# Swapping residues in a nanobody against a DUF1795 domain-containing protein

The target was a DUF1795 domain-containing protein from Lachnospiraceae bacterium MD335, possibly one domain of it: MEVQAMENEWQRISCLGDQISLMLPFGWARPSDEVTEKKFPYHSKPQEIFADDSISRLMTFNMLEKQLQNQQVYPAIREIQKVIVHMYPESVREPARKIASGIGEAAYFSYITGGVKEDCGHIMFVVPVHEKMMLGSYHFPAAQLDGEREVFLEILQSMQIREAIEG

The starting nanobody, numbered straight along the chain, was: QVQLVESGGGLVRTGGSLRLSCAASGSLSSLVVTKWYRQAPGLQREWIATISSFDLTKYASSVEGRFTGSRENEETVYLYLNNLEPEDTAVYYCEVLDLLRDETYWGQGTQVTVSS

Predicted starting complex, target first:
């Protein structure tokens, strides 16, 4: 029996000022301002943040001004990998993959970085939203990578685009 | 032609704090990496921090927990220096790698002096 079929119901929530909606596992929420400021001090806060109760699994979303169309997701994620190589040259990285999301083409890759008490697992991904790049990041304990990849893919498949609001 | 200017250095007492700025004079792309280095008198230039265009940071062990980088936009990055010690006295430099343009820029440095 699949884990999602046995768990409490996932919830649909609005993301990035209602530009998209997506399903999140039960118990995930936007962290408090206090937790957010501690995790992202100064002006480093992502536009959208969701996490589990213990803040051990955390997903962020940022809309960038860079244009992105479906056919560009794979080249785009490859450029993101260059940033990760510069940031974490000793990380263990998996190849980038293109995949369908609930709102079109997406691309992602995973990597593992070292930590003091335990290694950290990461998935970075890009999705076109209204022809602009949505850059996402998911972090979790590295030992959970296989399971958390499945969670990530379910969230990605659940995405729905909202009609753009012209200003 | 893009030029980088570091600022925010100065004289501060042990335990004090400063905010350094690395600002570009022109436009950069949306995929940049800013690195901070410092050079104390008679020593080699030392990497201390890297800040990406997406809230990713990495620090040298000598400054982790005390220094924090943040990006205001593609052209401006801050480095917050907290709990400063005399050993932090150095000229601080920023380097910007523009990954979309395959270009690298350096600043001229800003002096930080930490007194007892």
């Amino acid at each position: 029996m699949e884990v999602q079929a046995m768990e409490n119901e996932w919830q649909r929530i609005s993301c990035l000022g209602d530009q998209i909606s997506l399903m999140l596992p039960f118990g995930w929420a936007r962290p408090s301002d206090e937790v957010t400021e501690k995790k992202f001090p100064y002006h480093s806060k992502p536009q959208e943040i969701f996490a589990d109760d213990s803040i051990s699994r955390l997903m962020t979303f940022n809309m960038l001004e860079k244009q992105l169309q479906n056919q560009q997701v794979y080249p785009a994620i490859r450029e993101i990998q260059k940033v990760i190589v510069h940031m974490y040259p000793e990380s263990v990285r998996e190849p980038a993959r293109k995949i369908a999301s609930g709102i079109g083409e997406a691309a992602y890759f995973s990597y593992i970085t070292g930590g003091v008490k335990e290694d950290c697992g990461h998935i970075m991904f890009v999705v076109p939203v209204h022809e602009k790049m949505m850059l996402g990041s998911y972090h979790f304990p590295a030992a959970q990578l296989d399971g958390e990849r499945e969670v990530f893919l379910e969230i990605l498949q659940s995405m729905q685009i909202r009609e753009a609001i012209e200003g | 032609q893009v030029q980088l200017v570091e600022s925010g250095g100065g004289l501060v007492r042990t335990g004090g704090s400063l905010r350094l700025s690395c600002a570009a004079s022109g436009s950069l792309s949306s995929l940049v990496v800013t690195k901070w280095y410092r050079q104390a008198p008679g020593l080699q230039r030392e990497w201390i921090a890297t800040i990406s265009s997406f809230d990713l940071t990495k620090y040298a062990s000598s400054v982790e927990g005390r220094f924090t980088g943040s990006r205001e936009n593609e052209e401006t990055v801050y480095l917050y220096l907290n709990n400063l010690e005399p050993e932090d006295t150095a000229v601080y430099y920023c380097e910007v790698l523009d990954l979309l343009r395959d270009e690298t820029y350096w600043g001229q440095g800003t002096q930080v002096t930490v007194s007892s």

Every structure and every binding outcome in this talk was computed by a model; none was measured.

## V33S

Our first mutant carried one swap in the binder's CDR1, V33S. On this prediction, it would make binding much weaker, so the starting design remained the parent. V33 had rested against the target's V83, one nonpolar side chain against another. For S33 the model offered no placement it trusted, so the new contacts can't be read. Probably the small, polar serine was a poor replacement beside that valine.

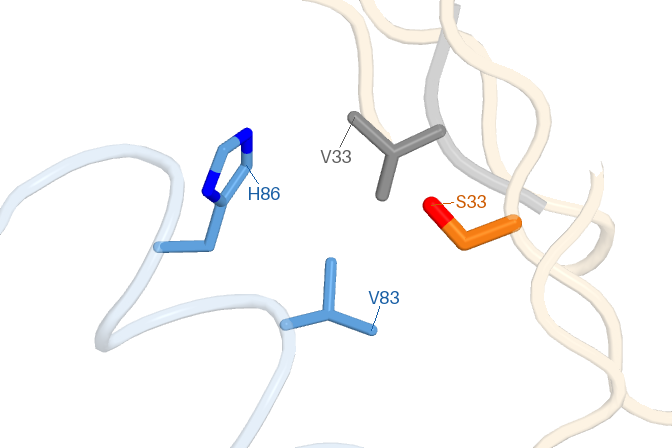
Close-up of V33S with target residues V83 and H86; the old side chain is gray, the new one orange and the target's residues blue. In every panel, a dashed line is a polar contact in that particular model; some don't hold up in repeat predictions, and the text doesn't count them.

## L31H, I51L and F54T

The next mutant combined L31H in CDR1 with I51L and F54T in CDR2. Predicted target affinity versus the parent: far lower. The parent stayed. L31 had only grazed the target's E79 and I80, and I51 had no lasting contact. F54 had sat among I80, V83, M124 and L135, a decidedly greasy group. Threonine is smaller and more polar, which may have hurt, but the three swaps came together and the mutant's pose was unreliable, so none can be singled out.

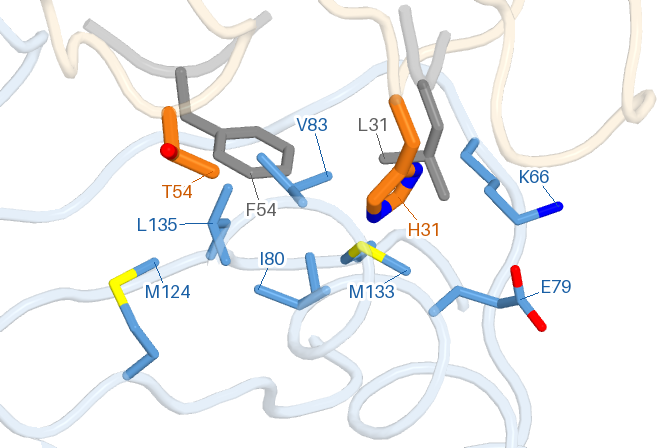
Close-up of F54T and L31H, with target residues K66, E79, I80, V83, M124, M133 and L135.

## D55T

Here a single CDR2 residue changed, D55T. D55T versus the parent, on predicted binding: a tie, near enough. The parent was kept. D55 had touched the target's S44, while T55 leaned on P46 instead. The swap removed a negative charge, and the prediction hardly registered it, which suggests that the charge was doing little here.

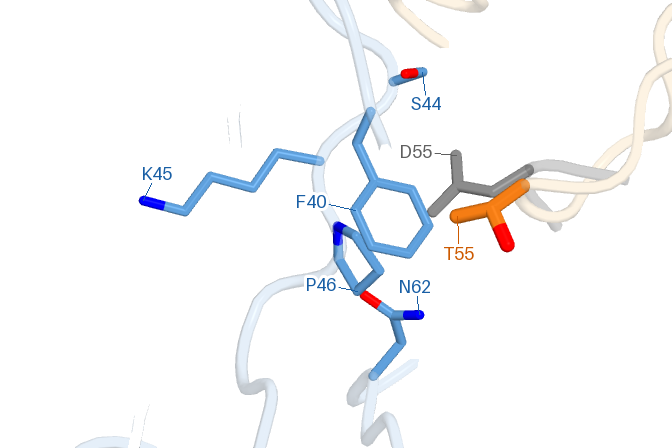
Close-up of D55T, with target residues F40, S44, K45, P46 and N62.

## V33Y

This mutant went back to CDR1 with a much bigger side chain, V33Y. If it were introduced, the predicted verdict for binding would be severe impairment, and the parent stood. V33 had its contact with the target's V83; Y33 could not be placed with any confidence. My inference is that tyrosine was too bulky for a spot that valine filled. Serine had failed here too, so both a small polar residue and a large aromatic one were disfavored.

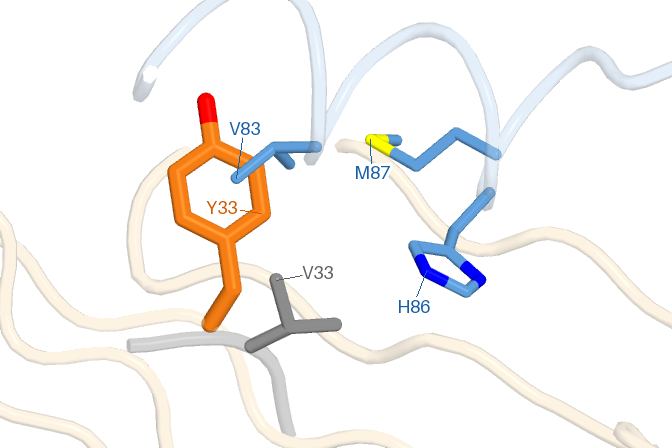
Close-up of V33Y, with target residues V83, H86 and M87.

## F54L, L97Q and L99W

Now three swaps at once: F54L in CDR2, with L97Q and L99W in CDR3. The predicted effect on binding was unfavorable, and the parent held its place. Before the change, F54 covered the target's I80, V83, M124 and L135, L97 lightly brushed H86, and L99 met V83. Afterwards, none of the three new side chains had a dependable position. The contacts don't explain the loss, and the grouping hides which swap caused it.

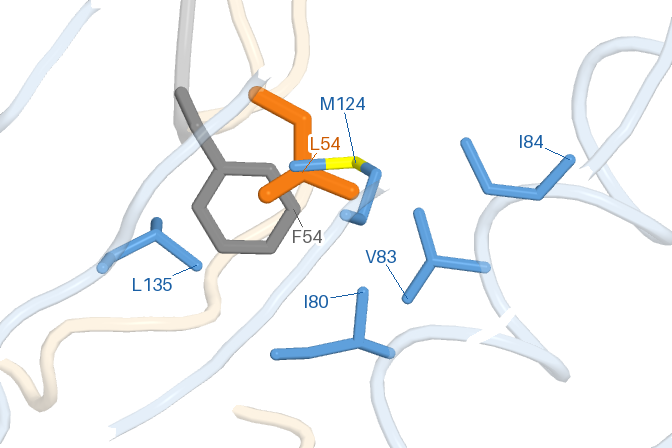
Close-up of F54L, with target residues I80, V83, I84, M124 and L135.

## L99F

This mutant had one CDR3 swap, L99F. On this prediction, it would make binding much stronger, and L99F became the new parent. L99 had touched only V83 on the target. F99 reached K82, V83 and H86, and elsewhere the binder's D55 gained contact with P46. A likely reason is that the larger aromatic ring covered more of the target's surface.

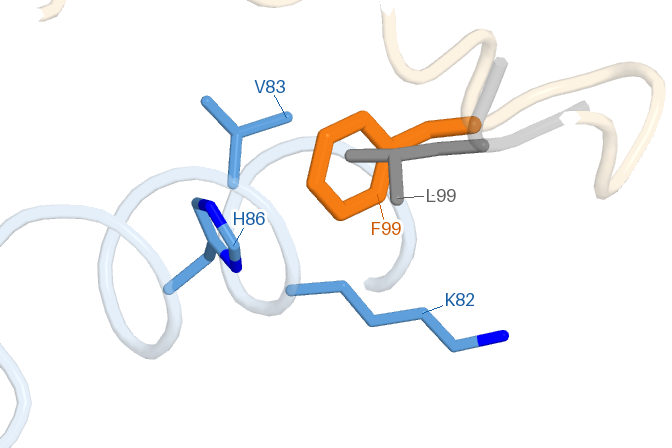
Close-up of L99F, with target residues K82, V83 and H86.

## K58R

The next swap, K58R, was in CDR2 and kept the positive charge. Predicted target affinity versus the parent: similar, so K58 stayed. The lysine side chain hydrogen-bonded to the backbone of the target's M87 and lay against Y88. Arginine did both, touched M87's side of the surface as well, and added a salt bridge with E90. Elsewhere, L31 gained V83 and D55 gained T60, but L100 lost E79. Perhaps that loss offset the gains; the contacts alone don't settle it.

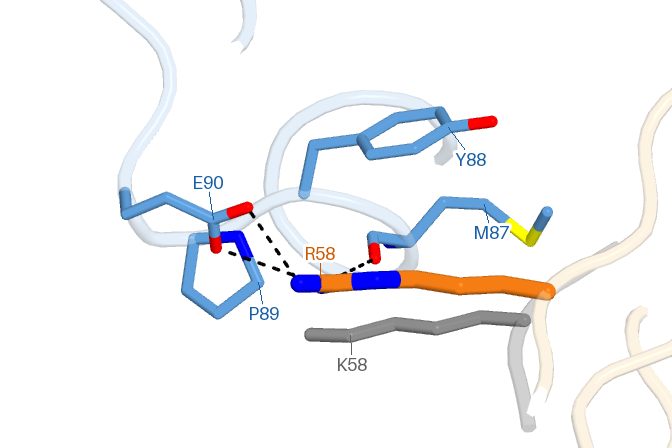
Close-up of K58R, with target residues M87, Y88, P89 and E90.

## L97I

In CDR3, L97I exchanged one nonpolar side chain for another of the same size. L97I versus the parent, on predicted binding: roughly a tie, and the parent was retained. Leucine had made slight contact with the target's H86, and isoleucine did the same. A hydrogen bond between the binder's N82 and the target's Y42 disappeared, without a visible penalty. The close chemical match probably explains the level result.

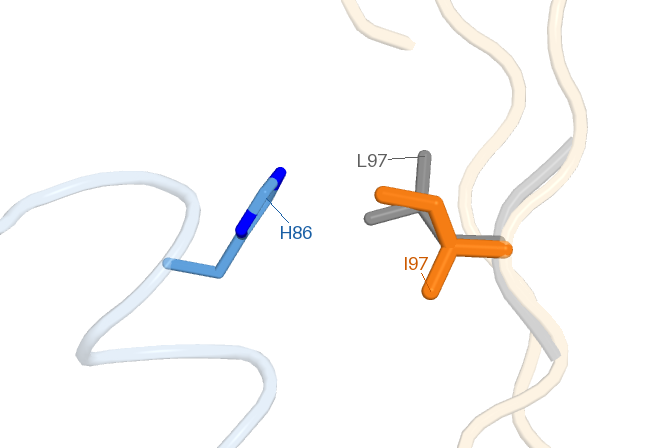
Close-up of L97I, with target residue H86.

## S52Y

This mutant put a large aromatic residue into CDR2, S52Y. If it were introduced, the predicted verdict for binding would be severe impairment, so the parent was unchanged. S52 had rested on the target's M87. Y52 had no position the model would vouch for. Serine is tiny and tyrosine is not, so lack of room is the plausible reading.

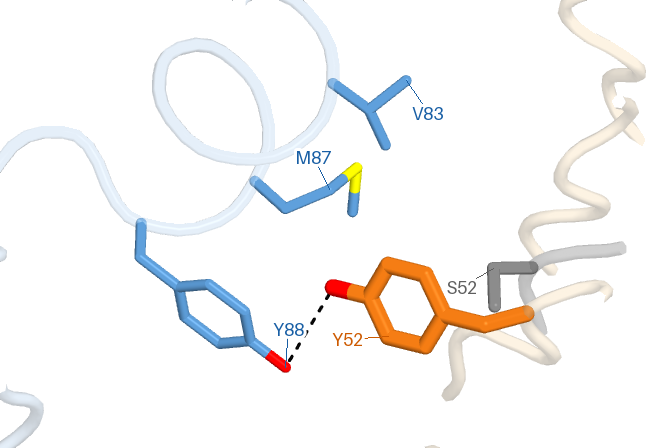
Close-up of S52Y, with target residues V83, M87 and Y88.

## S30L

Next came a CDR1 swap, S30L. Its predicted effect on binding was unfavorable, and the parent survived. S30 had touched the target's L64; L30 moved its contact to K66, and the binder's D55 let go of P46. One possible reason is that a greasy leucine gains little beside a charged lysine.

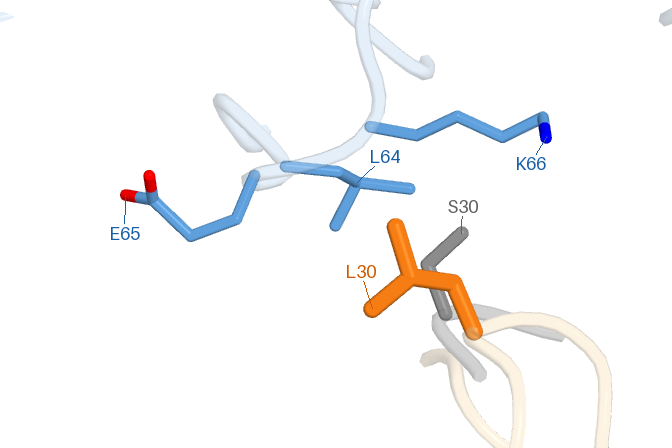
Close-up of S30L, with target residues L64, E65 and K66.

## F99Y

Back in CDR3, F99Y added just a hydroxyl group to the parent's phenylalanine. On this prediction, it would make binding much weaker, and F99 stayed. F99 had touched the target's K82, V83 and H86; Y99 kept the first two and lost H86. V33 gained V83, but S52 and L56 both lost M87, and the backbone hydrogen bond from T57 to Y88 broke. The added polar group probably suited this spot poorly.

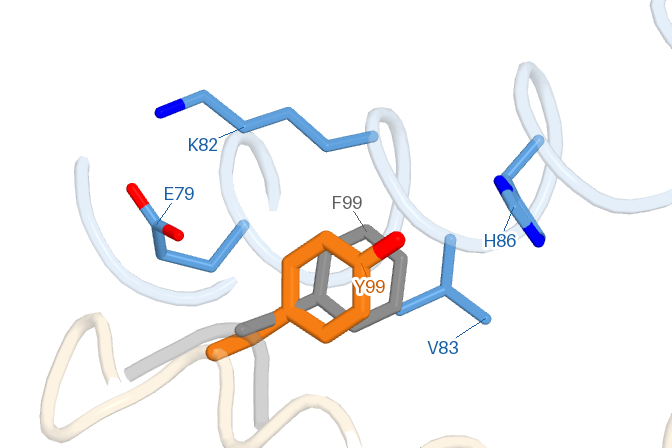
Close-up of F99Y, with target residues E79, K82, V83 and H86.

## F99W

The same position then took the largest aromatic side chain, F99W. Predicted target affinity versus the parent: far lower. The parent remained. F99's contacts with the target's K82, V83 and H86 had no reliable counterpart, because W99 could not be placed with confidence. Tryptophan's extra bulk is the likeliest problem.

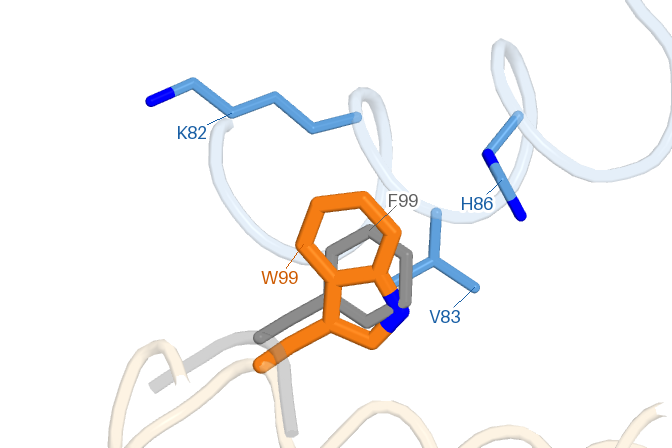
Close-up of F99W, with target residues K82, V83 and H86.

## S52P

CDR2 was next, with S52P. S52P versus the parent, on predicted binding: a large advantage to the parent, which stayed. Proline still touched the target's M87, as serine had. The losses were around it: L56 came off M87, T57's backbone hydrogen bond to Y88 went, and so did N82's hydrogen bond to Y42. Proline stiffens the backbone, and that may have disturbed the loop.

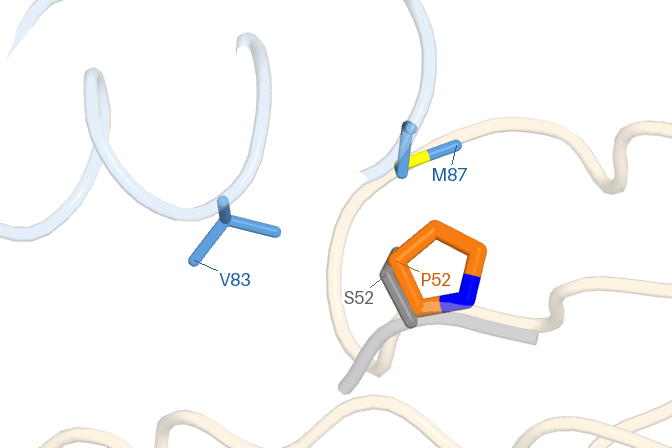
Close-up of S52P, with target residues V83 and M87.

## S30N

This mutant tried a polar CDR1 swap, S30N. If it were introduced, the predicted verdict for binding would be impairment, so S30 stayed. Serine had touched the target's L64. Asparagine's side chain hydrogen-bonded to the backbone of K66 and rested against that residue, while L31 gained V83. On paper that looks like a gain, and the contacts don't explain the poorer result.

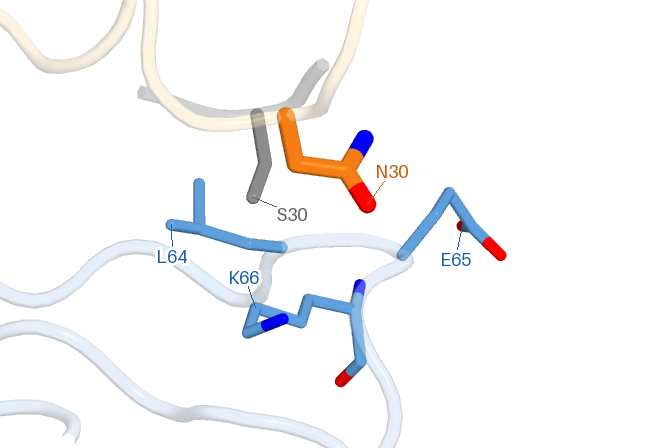
Close-up of S30N, with target residues L64, E65 and K66.

## K58R, F99L and L100K

Three swaps arrived together: K58R in CDR2, with F99L and L100K in CDR3. The predicted effect on binding was favorable, and all three were carried into the new parent. R58 again kept its hydrogen bond to M87's backbone and its contact with Y88, and added M87 contact and a salt bridge with the target's E90. L99 touched K82, V83 and H86, just as F99 had. L100 had lain against K66 and E79; K100 formed a salt bridge with E79, opposite charges meeting.

The whole pose also shifted. V33 gained V83, F54 gained M133 and L56 gained M124, while L31 lost I80, K35 lost its hydrogen bond to H86 and T50 lost M87. K58R alone had been level in the earlier parent, but the credit can't be divided among the three.

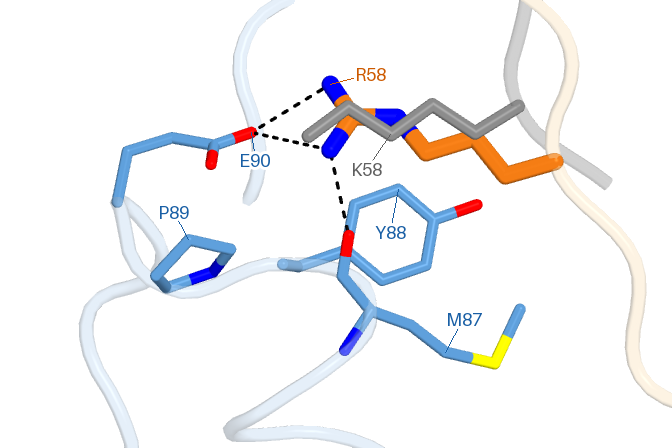
Close-up of K58R, with target residues M87, Y88, P89 and E90.

## L97I, in the new parent

L97I was tried again in the changed CDR3. On this prediction, it would make binding essentially no different, and L97 stayed. Leucine had only skimmed the target's H86; isoleucine made firmer contact with it. That added nothing noticeable, presumably because the two side chains are so alike.

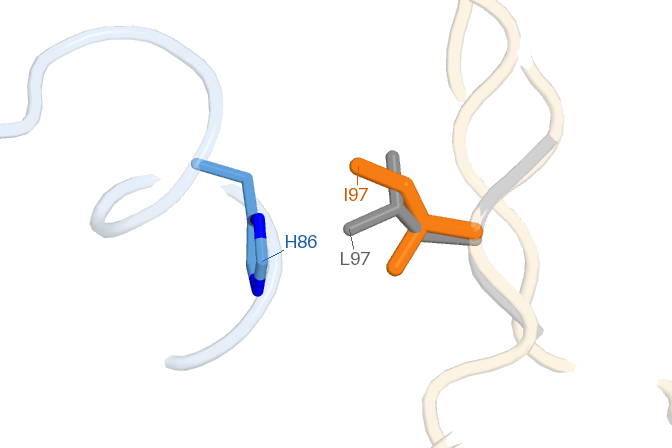
Close-up of L97I in the new parent, with target residue H86.

## S52A

In CDR2, S52A removed only a hydroxyl group. Predicted target affinity versus the parent: higher. S52A joined the parent. Serine and alanine alike made just light contact with the target's V83 and M87. Elsewhere, L31 gained V83 and F54 gained L64. Losing a polar group beside two nonpolar residues probably helped.

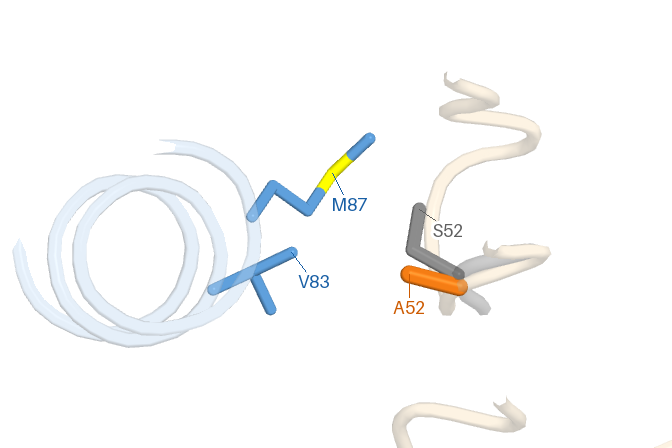
Close-up of S52A, with target residues V83 and M87.

## D55G

The next CDR2 mutant, D55G, removed a side chain altogether. D55G versus the parent, on predicted binding: advantage to the parent, which was kept. D55 had lightly met the target's L64, and G55 had no lasting contact. K35 lost its hydrogen bond to H86's backbone, and F54 lost L64 and K66. Glycine's flexibility may have loosened the loop.

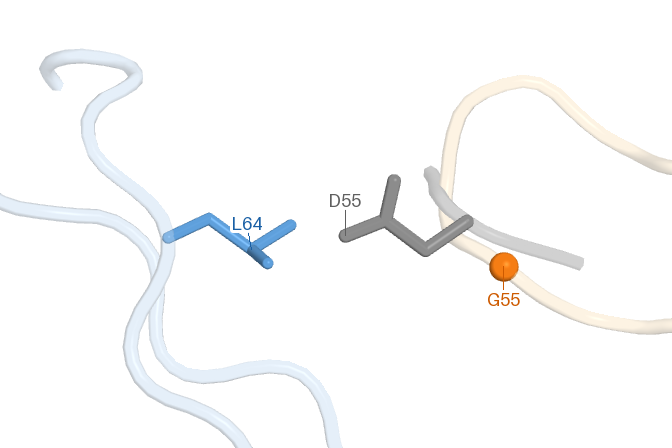
Close-up of D55G, with target residue L64.

## The final design

The overall best was the S52A mutant, which differs from the start by S52A, K58R and L100K and was predicted to bind far better: QVQLVESGGGLVRTGGSLRLSCAASGSLSSLVVTKWYRQAPGLQREWIATIASFDLTRYASSVEGRFTGSRENEETVYLYLNNLEPEDTAVYYCEVLDLKRDETYWGQGTQVTVSS

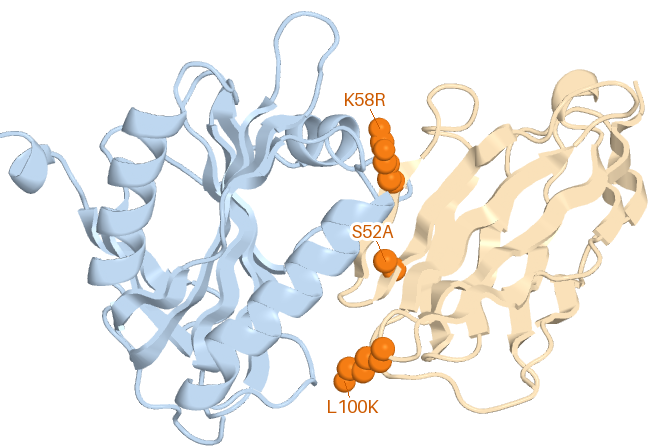
The whole final complex, target pale blue and binder pale orange, with the side chains that differ from the start as orange spheres.

## What this target wants from a binder

The predictions favor a nonpolar core set against the target's 79–87 helix. At 33, they favor valine: serine and tyrosine both fared far worse. At 99, they favor a nonpolar side chain that reaches K82, V83 and H86. Phenylalanine clearly beat leucine in the first parent, yet leucine returned within a successful triple swap, so the choice depends on its surroundings. Tyrosine and tryptophan are best avoided there.

F54 spans L64, K66, E79, I80, V83 and M133 in the final model. Keeping it looks sensible, though its replacements were tested only in company.

Position 52 wants something tiny and nonpolar: alanine beat serine, while tyrosine and proline did badly. At 30, serine outperformed leucine and asparagine. At 55, aspartate and threonine were level, but glycine was worse. At 97, leucine and isoleucine were interchangeable.

Around this core, positive charge has partners: R58 pairs with E90, and K100 with E79. Arginine alone brought no clear gain, and lysine was never tested alone, so both lessons are tentative. Whether any of these designs truly binds remains unknown.